# Tuning a minibinder against a beta/gamma crystallin

Our target is a beta/gamma crystallin from Alphaproteobacteria.

Target sequence: MMRRLLAVVLSLAAGEVAAQETSFLLINGTAYPISQLAVSESDFNFWTPNVLRPPPIKAGERRQVTFNAPTTYCQADLQVGFADGGQPAVWRNLNLCTLSKIKLVYDRMTGMTTASYDD

Starting binder sequence: MSEEDKEAIEEVKYATLAGLYAALKEYQRLVKEETDPEIREELREVYVEIGETAYKRFGYIFKEIQ

Modelled complex:
């Protein structure tokens, strides 16, 4: 039975893909302290380790976030963990190629996540 | 797992983060497009091995696309 594995591995070897340092200002517009942040390209589910360092980002606080991404994320999801042990939340389809500032808004009662970029 | 699969997995041990990412994207596509369930499972096994390598070497968590 023929395998197609070798063609994909050659694609690995043939492509030069550079890791990208990605940075943006995160504004915690939720009511909860943010202790964990993972990033993935949208719909791919390949999540970074936690990119935040202690202490948690308090409600209303802002922090510059920098991490190495495996590619440029022009459509990305943010998964957030909270220091109070509450349910994590996900913001989807954010353009980290063009946005330098992202305010996260979250209603834990409804589960609604909203992002604002104009502050 | 075939000898070709074993050789490919050995090559991913030395790939950069960007290279592993590209491989995972390609395997995600191949698994989704494959109609022969035996071949699809073999592709998925390689995909899982690449994801485990990404976790061990870089701490990235990759969820299966099933």
């Amino acid at each position: 039975m023929m395998r197609r594995l070798l063609a994909v591995v050659l694609s690995l070897a043939a492509g030069e893909v550079a890791a990208q340092e990605t940075s943006f200002l995160l504004i915690n517009g939720t009511a909860y302290p943010i202790s964990q942040l993972a990033v993935s390209e949208s719909d791919f589910n390949f999540w970074t380790p936690n990119v935040l360092r202690p202490p948690p980002i308090k409600a209303g606080e802002r922090r510059q976030v920098t991490f190495n991404a495996p590619t440029t994320y022009c459509q990305a999801d943010l998964q957030v963990g909270f220091a109070d042990g509450g349910q994590p939340a996900v913001w989807r389809n954010l353009n980290l190629c063009t946005l330098s500032k992202i305010k996260l808004v979250y209603d834990r009662m409804t589960g609604m996540t909203t992002a604002s970029y104009d502050d | 797992m075939s000898e070709e699969d074993k050789e490919a997995i050995e090559e991913v041990k030395y790939a950069t983060l960007a290279g592993l990412y590209a491989a995972l994207k390609e395997y995600q596509r191949l698994v989704k497009e494959e109609t022969d369930p035996e071949i699809r499972e073999e592709l998925r096994e390689v995909y899982v091995e690449i994801g485990e390598t990404a976790y061990k070497r870089f701490g990235y968590i990759f969820k299966e696309i099933q």

Every structure and every change in binding we discuss is a computer prediction, with no laboratory measurement behind it.

## 1. K63Y

We begin with K63Y, in the binder's C-terminal loop, which leaves the predicted stability of the complex about the same. Lys63 makes a backbone-to-backbone hydrogen bond with the target's Asn45, whereas Tyr63 only grazes Asn45 and nearby Trp47. The ring seems to find little to rest on, so the starting design remains the current lead.

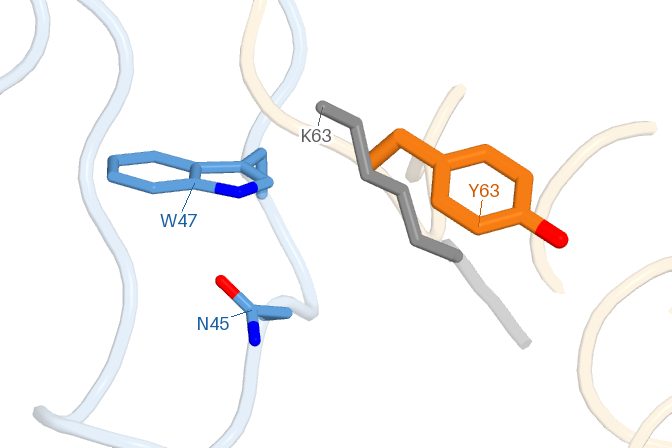
K63Y, with the old side chain in gray, the new one in orange, and target residues Asn45 and Trp47 in blue. Here and below, any dashes link polar atoms that lie close in one sampled model; some don't hold up in repeat predictions, and the text doesn't count them.

## 2. A23T

A23T, in the binder's second helix, is predicted to stabilize the complex, and this variant becomes the current lead. Neither alanine nor threonine keeps a steady contact with the target here. The pose shifts, however, and binder Gln28 gains a hydrogen bond to the backbone of target Phe44, so the benefit is probably indirect.

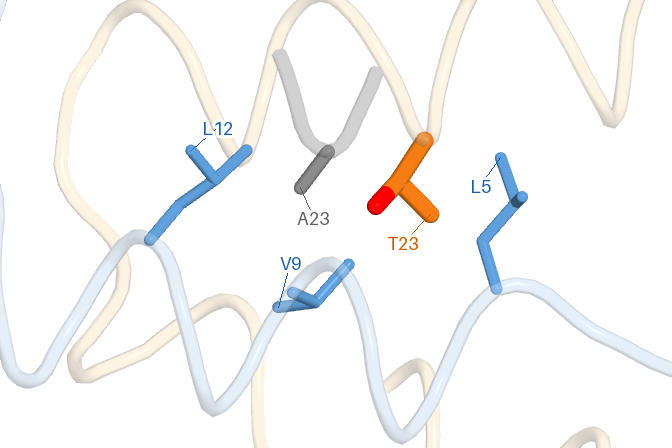
A23T, shown with target residues Leu5, Val9 and Leu12.

## 3. E4V and Y60Q

Together, E4V and Y60Q are predicted to destabilize the complex greatly, and we keep neither. In the current lead, Glu4 in the first helix forms a salt bridge with target Arg3, while Tyr60 in the terminal loop lies against target Phe46, Trp47, Thr48, Pro49 and Pro70. The variant has no reliable pose. Valine lacks the charge and glutamine lacks the broad ring, so either loss could be responsible.

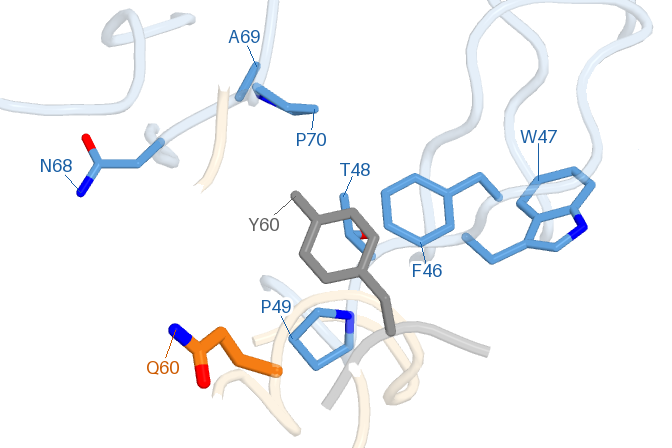
Y60Q laid onto the earlier pose, with target residues including Phe46, Trp47, Pro49 and Pro70.

## 4. K25M

With K25M, in the second helix, we get a large predicted destabilization, so the lysine stays. Lys25 does two jobs, forming a salt bridge with target Glu41 and resting against target Phe44. Methionine offers similar hydrocarbon bulk without the charge, and the binder can no longer be placed confidently. That suggests the charge matters.

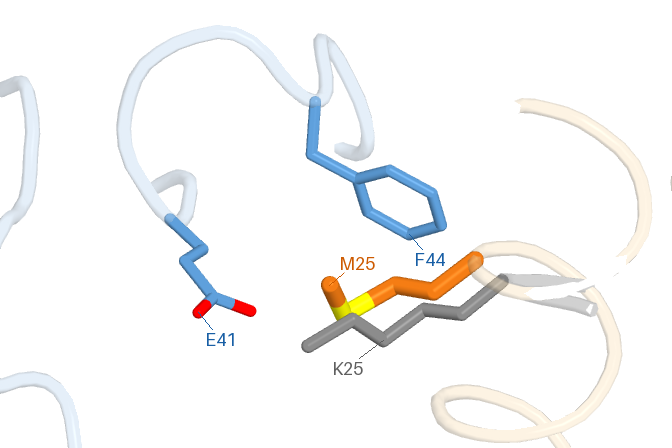
K25M laid onto the earlier pose, beside target Glu41 and Phe44.

## 5. L17K

L17K, near the start of the same helix, is predicted to destabilize the complex severely and is dropped. Leu17 sits against the target's Ala19 and Pro70, a small nonpolar patch that suits leucine. Lysine would bring a charge there, which may be why no convincing pose emerges.

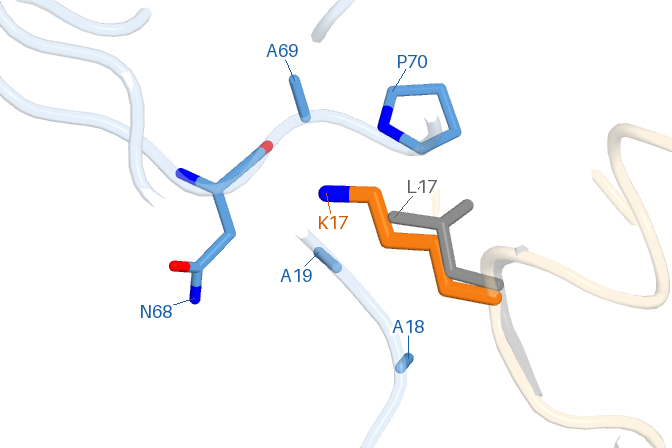
L17K overlaid on the earlier pose, with target residues including Ala19 and Pro70.

## 6. T16L, Y21S and Y27E

Now we combine T16L, Y21S and Y27E. The complex is predicted to be destabilized, its pose becomes uncertain, and the current lead stands. Binder Thr16, in a loop, only brushes target Glu16, and Tyr27 in the second helix has no steady partner. Tyr21, on that same helix, hydrogen-bonds to target Glu41 and presses against Phe46, Pro70 and Thr71. Losing its ring is the natural suspect, although this variant cannot separate the three mutations.

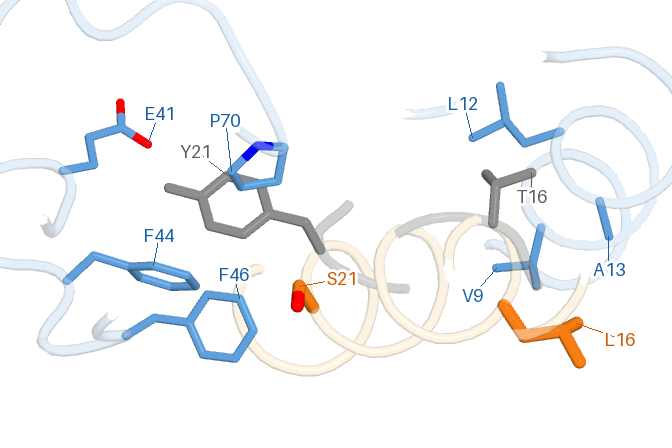
Y21S and T16L on the earlier pose, with target residues including Glu41, Phe44, Phe46 and Pro70.

## 7. V12S

The prediction for V12S, in the first helix, is a destabilized complex, so we keep valine. Neither side chain has a lasting contact with the target. The pose moves, and the binder's Ala18 even gains a contact with the target's Ala18. The contacts do not explain this result.

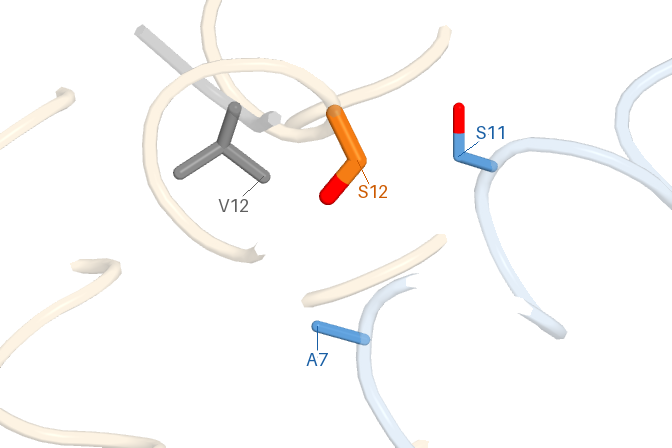
V12S, with the old binder laid onto the new pose near target Ala7 and Ser11.

## 8. L20A

Trimming a second-helix side chain with L20A is predicted to destabilize the complex, and we leave it behind. Leu20 makes only glancing contact with target Phe46, yet with alanine there is no dependable pose. Perhaps the leucine supports the binder's own fold, or the neighbors that meet the target more fully.

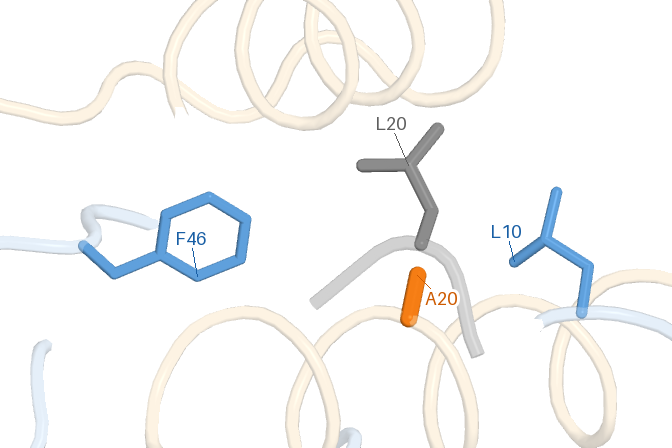
L20A, shown with target Leu10 and Phe46.

## 9. F62A

F62A trims a side chain in the terminal loop and is predicted to stabilize the complex greatly, giving us a new current lead. Phe62 rests on target Phe46, and so does Ala62, so the contacts offer no clear explanation. One possibility is that a methyl group lets the loop settle against the target more comfortably than a bulky ring does.

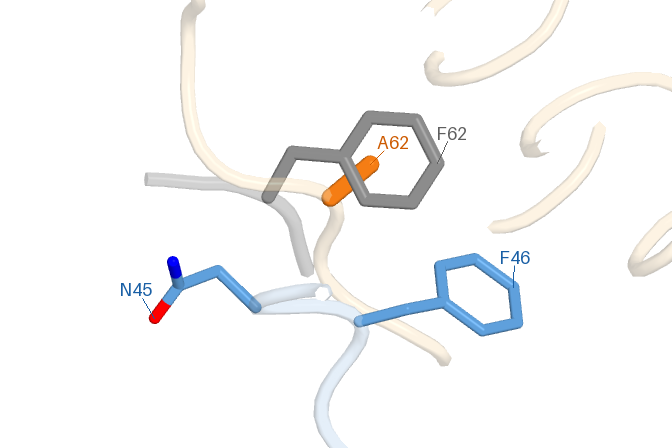
F62A beside target Asn45 and Phe46.

## 10. K25Q and E26L

The second-helix pair K25Q and E26L is predicted to destabilize the complex sharply, and both are discarded. Binder Glu26 has no steady target contact, while Lys25 still engages target Glu41 and Phe44. Glutamine can form hydrogen bonds but no salt bridge, and the variant lacks a trustworthy pose. This fits our reading of K25M, though E26L may contribute.

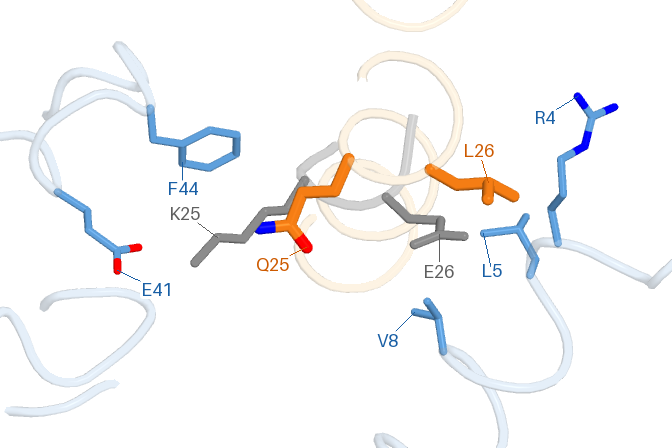
K25Q and E26L on the earlier pose, with target Arg4, Leu5, Val8, Glu41 and Phe44.

## 11. A8V and Q28F

A8V in the first helix and Q28F in the second are together predicted to stabilize the complex, and both join the current lead. Val8 lightly touches target Arg3 and Ala7, where alanine had no steady contact. Phe28 gives up glutamine's hydrogen bond to the backbone of target Phe44 but still lies against that residue, plausibly a favorable aromatic pairing.

The pose also shifts. Binder Asp5 moves its salt bridge from target Arg4 to Arg3, binder Leu43 meets that same Arg3, and binder Tyr60 loses a hydrogen bond to the backbone of target Asn68. We cannot credit either mutation alone.

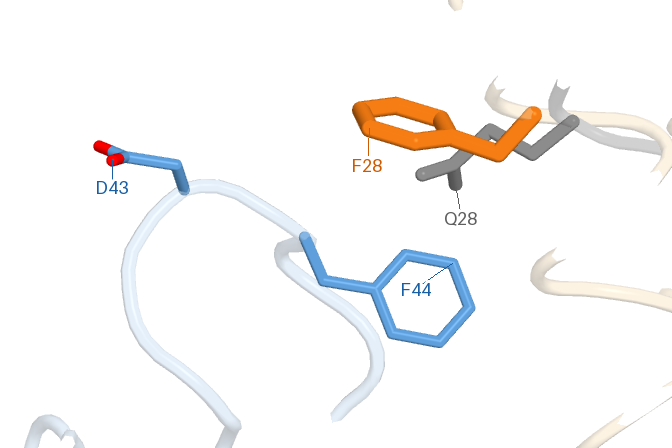
Q28F beside target Asp43 and Phe44.

## 12. Y27K and A54N

Combining Y27K with A54N brings a large predicted destabilization, so the current lead is unchanged. At this point Tyr27, in the second helix, leans on target Arg3, and Ala54, in the third, on target Phe46. Lysine would put like charges together, and asparagine would crowd a polar group against a ring. Either could account for the failure to find a confident pose.

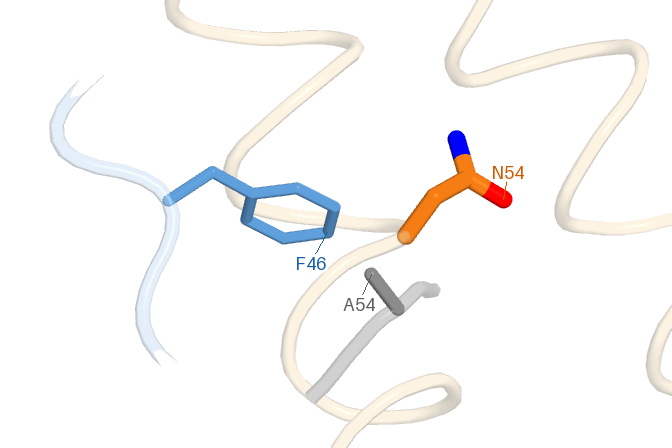
A54N overlaid on the earlier pose, next to target Phe46.

## 13. G19Q

G19Q is predicted neither to stabilize nor to destabilize the complex appreciably, and we do not adopt it here. Glutamine generally suits a helix better than glycine, but neither residue at this second-helix position holds a contact with the target.

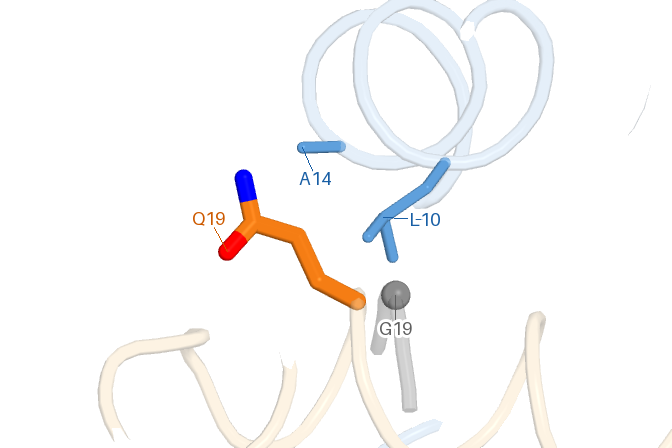
G19Q, shown with target Leu10 and Ala14.

## 14. K63E

Reversing a charge in the terminal loop with K63E leaves predicted stability essentially unchanged, and the current lead stays. Like lysine, Glu63 rests against target Asn45 and shares a backbone hydrogen bond with it. Such a bond needs no particular side-chain charge, which may explain the tolerance.

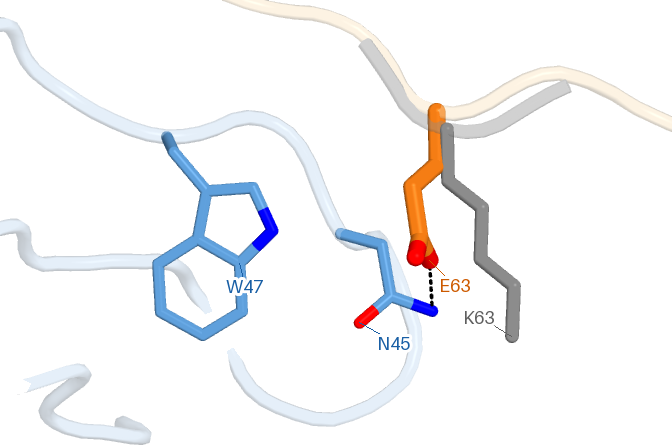
K63E beside target Asn45 and Trp47.

## 15. A18Q, G19Q and K63E

A variant carrying A18Q, G19Q and K63E is predicted to stabilize the complex, and all three go into the current lead. In the second helix, Ala18 only skims target Pro70, whereas the longer Gln18 lies against both Pro70 and target Ala19. The pose shifts, and binder Glu63 keeps its hold on target Asn45 while adding packing and a hydrogen bond with Trp47. Binder Gln19 still has no steady partner.

Since G19Q and K63E each change little alone, A18Q is the likeliest contributor. We never see it by itself, though, so the gain may need the combination.

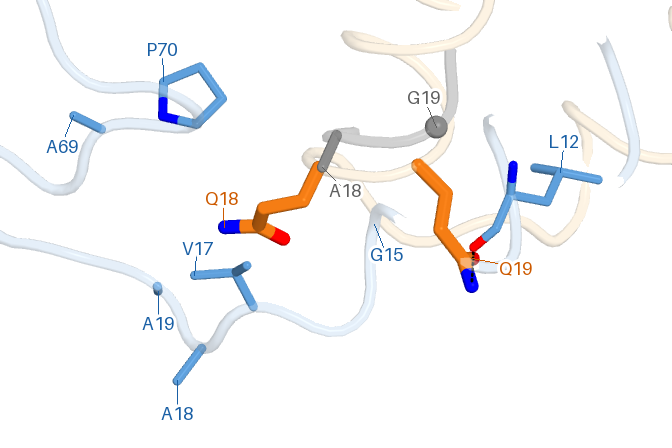
A18Q and G19Q, with target residues including Val17, Ala18, Ala19 and Pro70.

## 16. F58V

In the third helix, F58V is predicted to destabilize the complex strongly, so phenylalanine stays. Both residues make only marginal contact with target Pro49, which tells us little. But the pose moves, and binder Phe28 loses contact with target Asp43. The large ring at position 58 may help maintain the shape of the binding face.

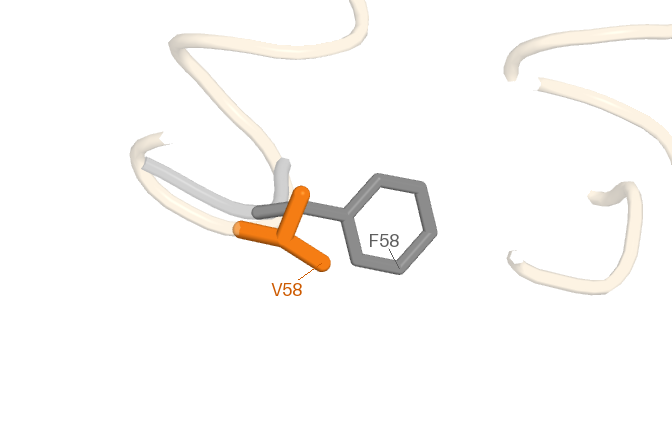
F58V, with no target residue close enough to be drawn.

## 17. L24M

Predicted stability holds about level with L24M, and we keep leucine. Leu24, in the second helix, touches both Phe44 and Phe46 of the target. Met24 retains only Phe46, but the pose adjusts and binder Tyr47 picks up Phe44. The loss and the gain may roughly cancel.

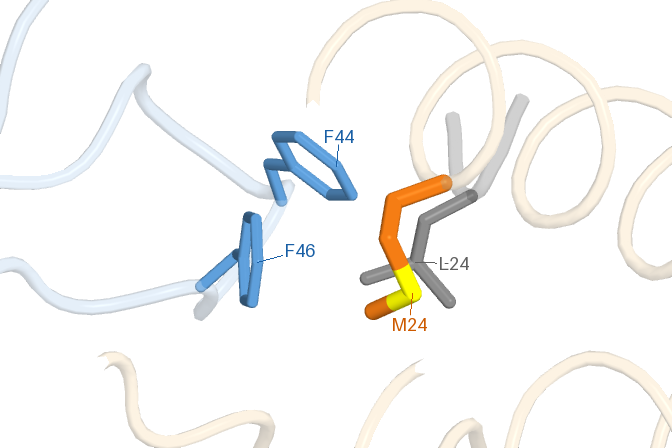
L24M beside target Phe44 and Phe46.

## 18. I39M

I39M, in the third helix, makes no appreciable difference to predicted stability and is not carried forward. Ile39 just reaches target Arg4, and Met39 has no steady target contact. There seems to be little at stake in this peripheral hydrophobic swap.

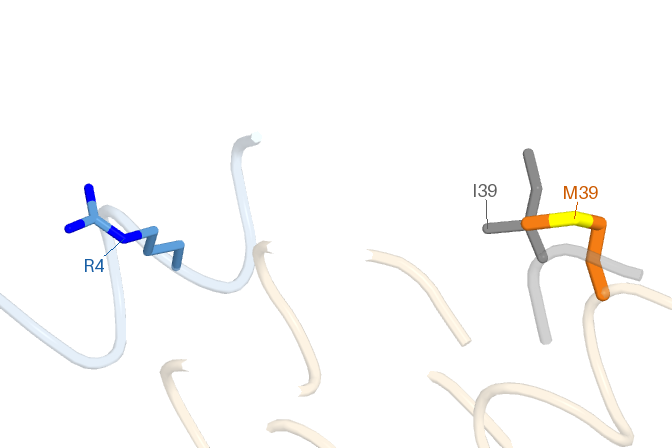
I39M, shown with target Arg4.

## What the predictions favor

Our best design is variant 15, which carries A8V, A18Q, G19Q, A23T, Q28F, F62A and K63E. Its complex is predicted to be far more stable than the starting one, and its interface is modelled with confidence.

Final binder sequence: MSEEDKEVIEEVKYATLQQLYATLKEYFRLVKEETDPEIREELREVYVEIGETAYKRFGYIAEEIQ

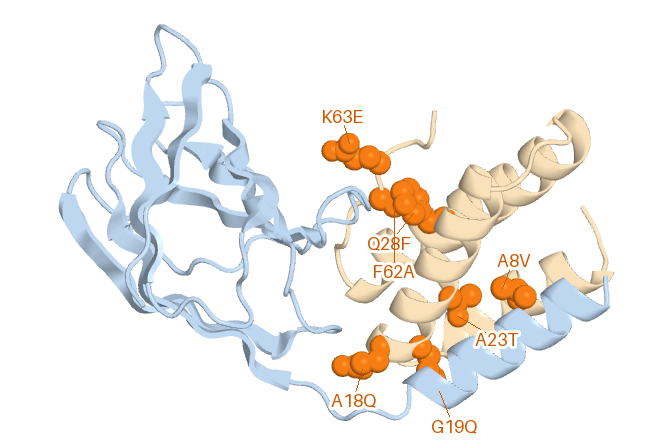
The whole final complex, with the target in pale blue, the binder in pale orange and the side chains that differ from the start as orange spheres.

So what does this target want? The predictions favor a binder that covers its Phe44, Phe46 and Pro70 with largely nonpolar side chains and meets its Glu41 with a positive charge. On the binder's second helix, that means leucine at 17, tyrosine at 21, leucine or methionine at 24, and lysine at 25. Thr23 appears to help indirectly, while Gln18 and Phe28 are favored as parts of combinations.

Further along the binder, small Ala54 and Ala62 sit against target Phe46, and the binder's aromatic Tyr60 spans the target surface from Phe46 to Pro49, along with Pro70. Binder positions 61 and 63 make backbone hydrogen bonds to target Trp47 and Asn45, respectively, and position 63 tolerates quite different side chains.

The predictions argue against neutralizing the binder's Lys25, putting lysine at 17 or restoring the bulky ring at 62. Polar replacements at 21, 54 and 60 also look risky, though that evidence comes only from combined mutations. Finally, they disfavor shrinking the binder's Val12, Leu20 or Phe58, each of which supports predicted binding despite making little or no contact with the target.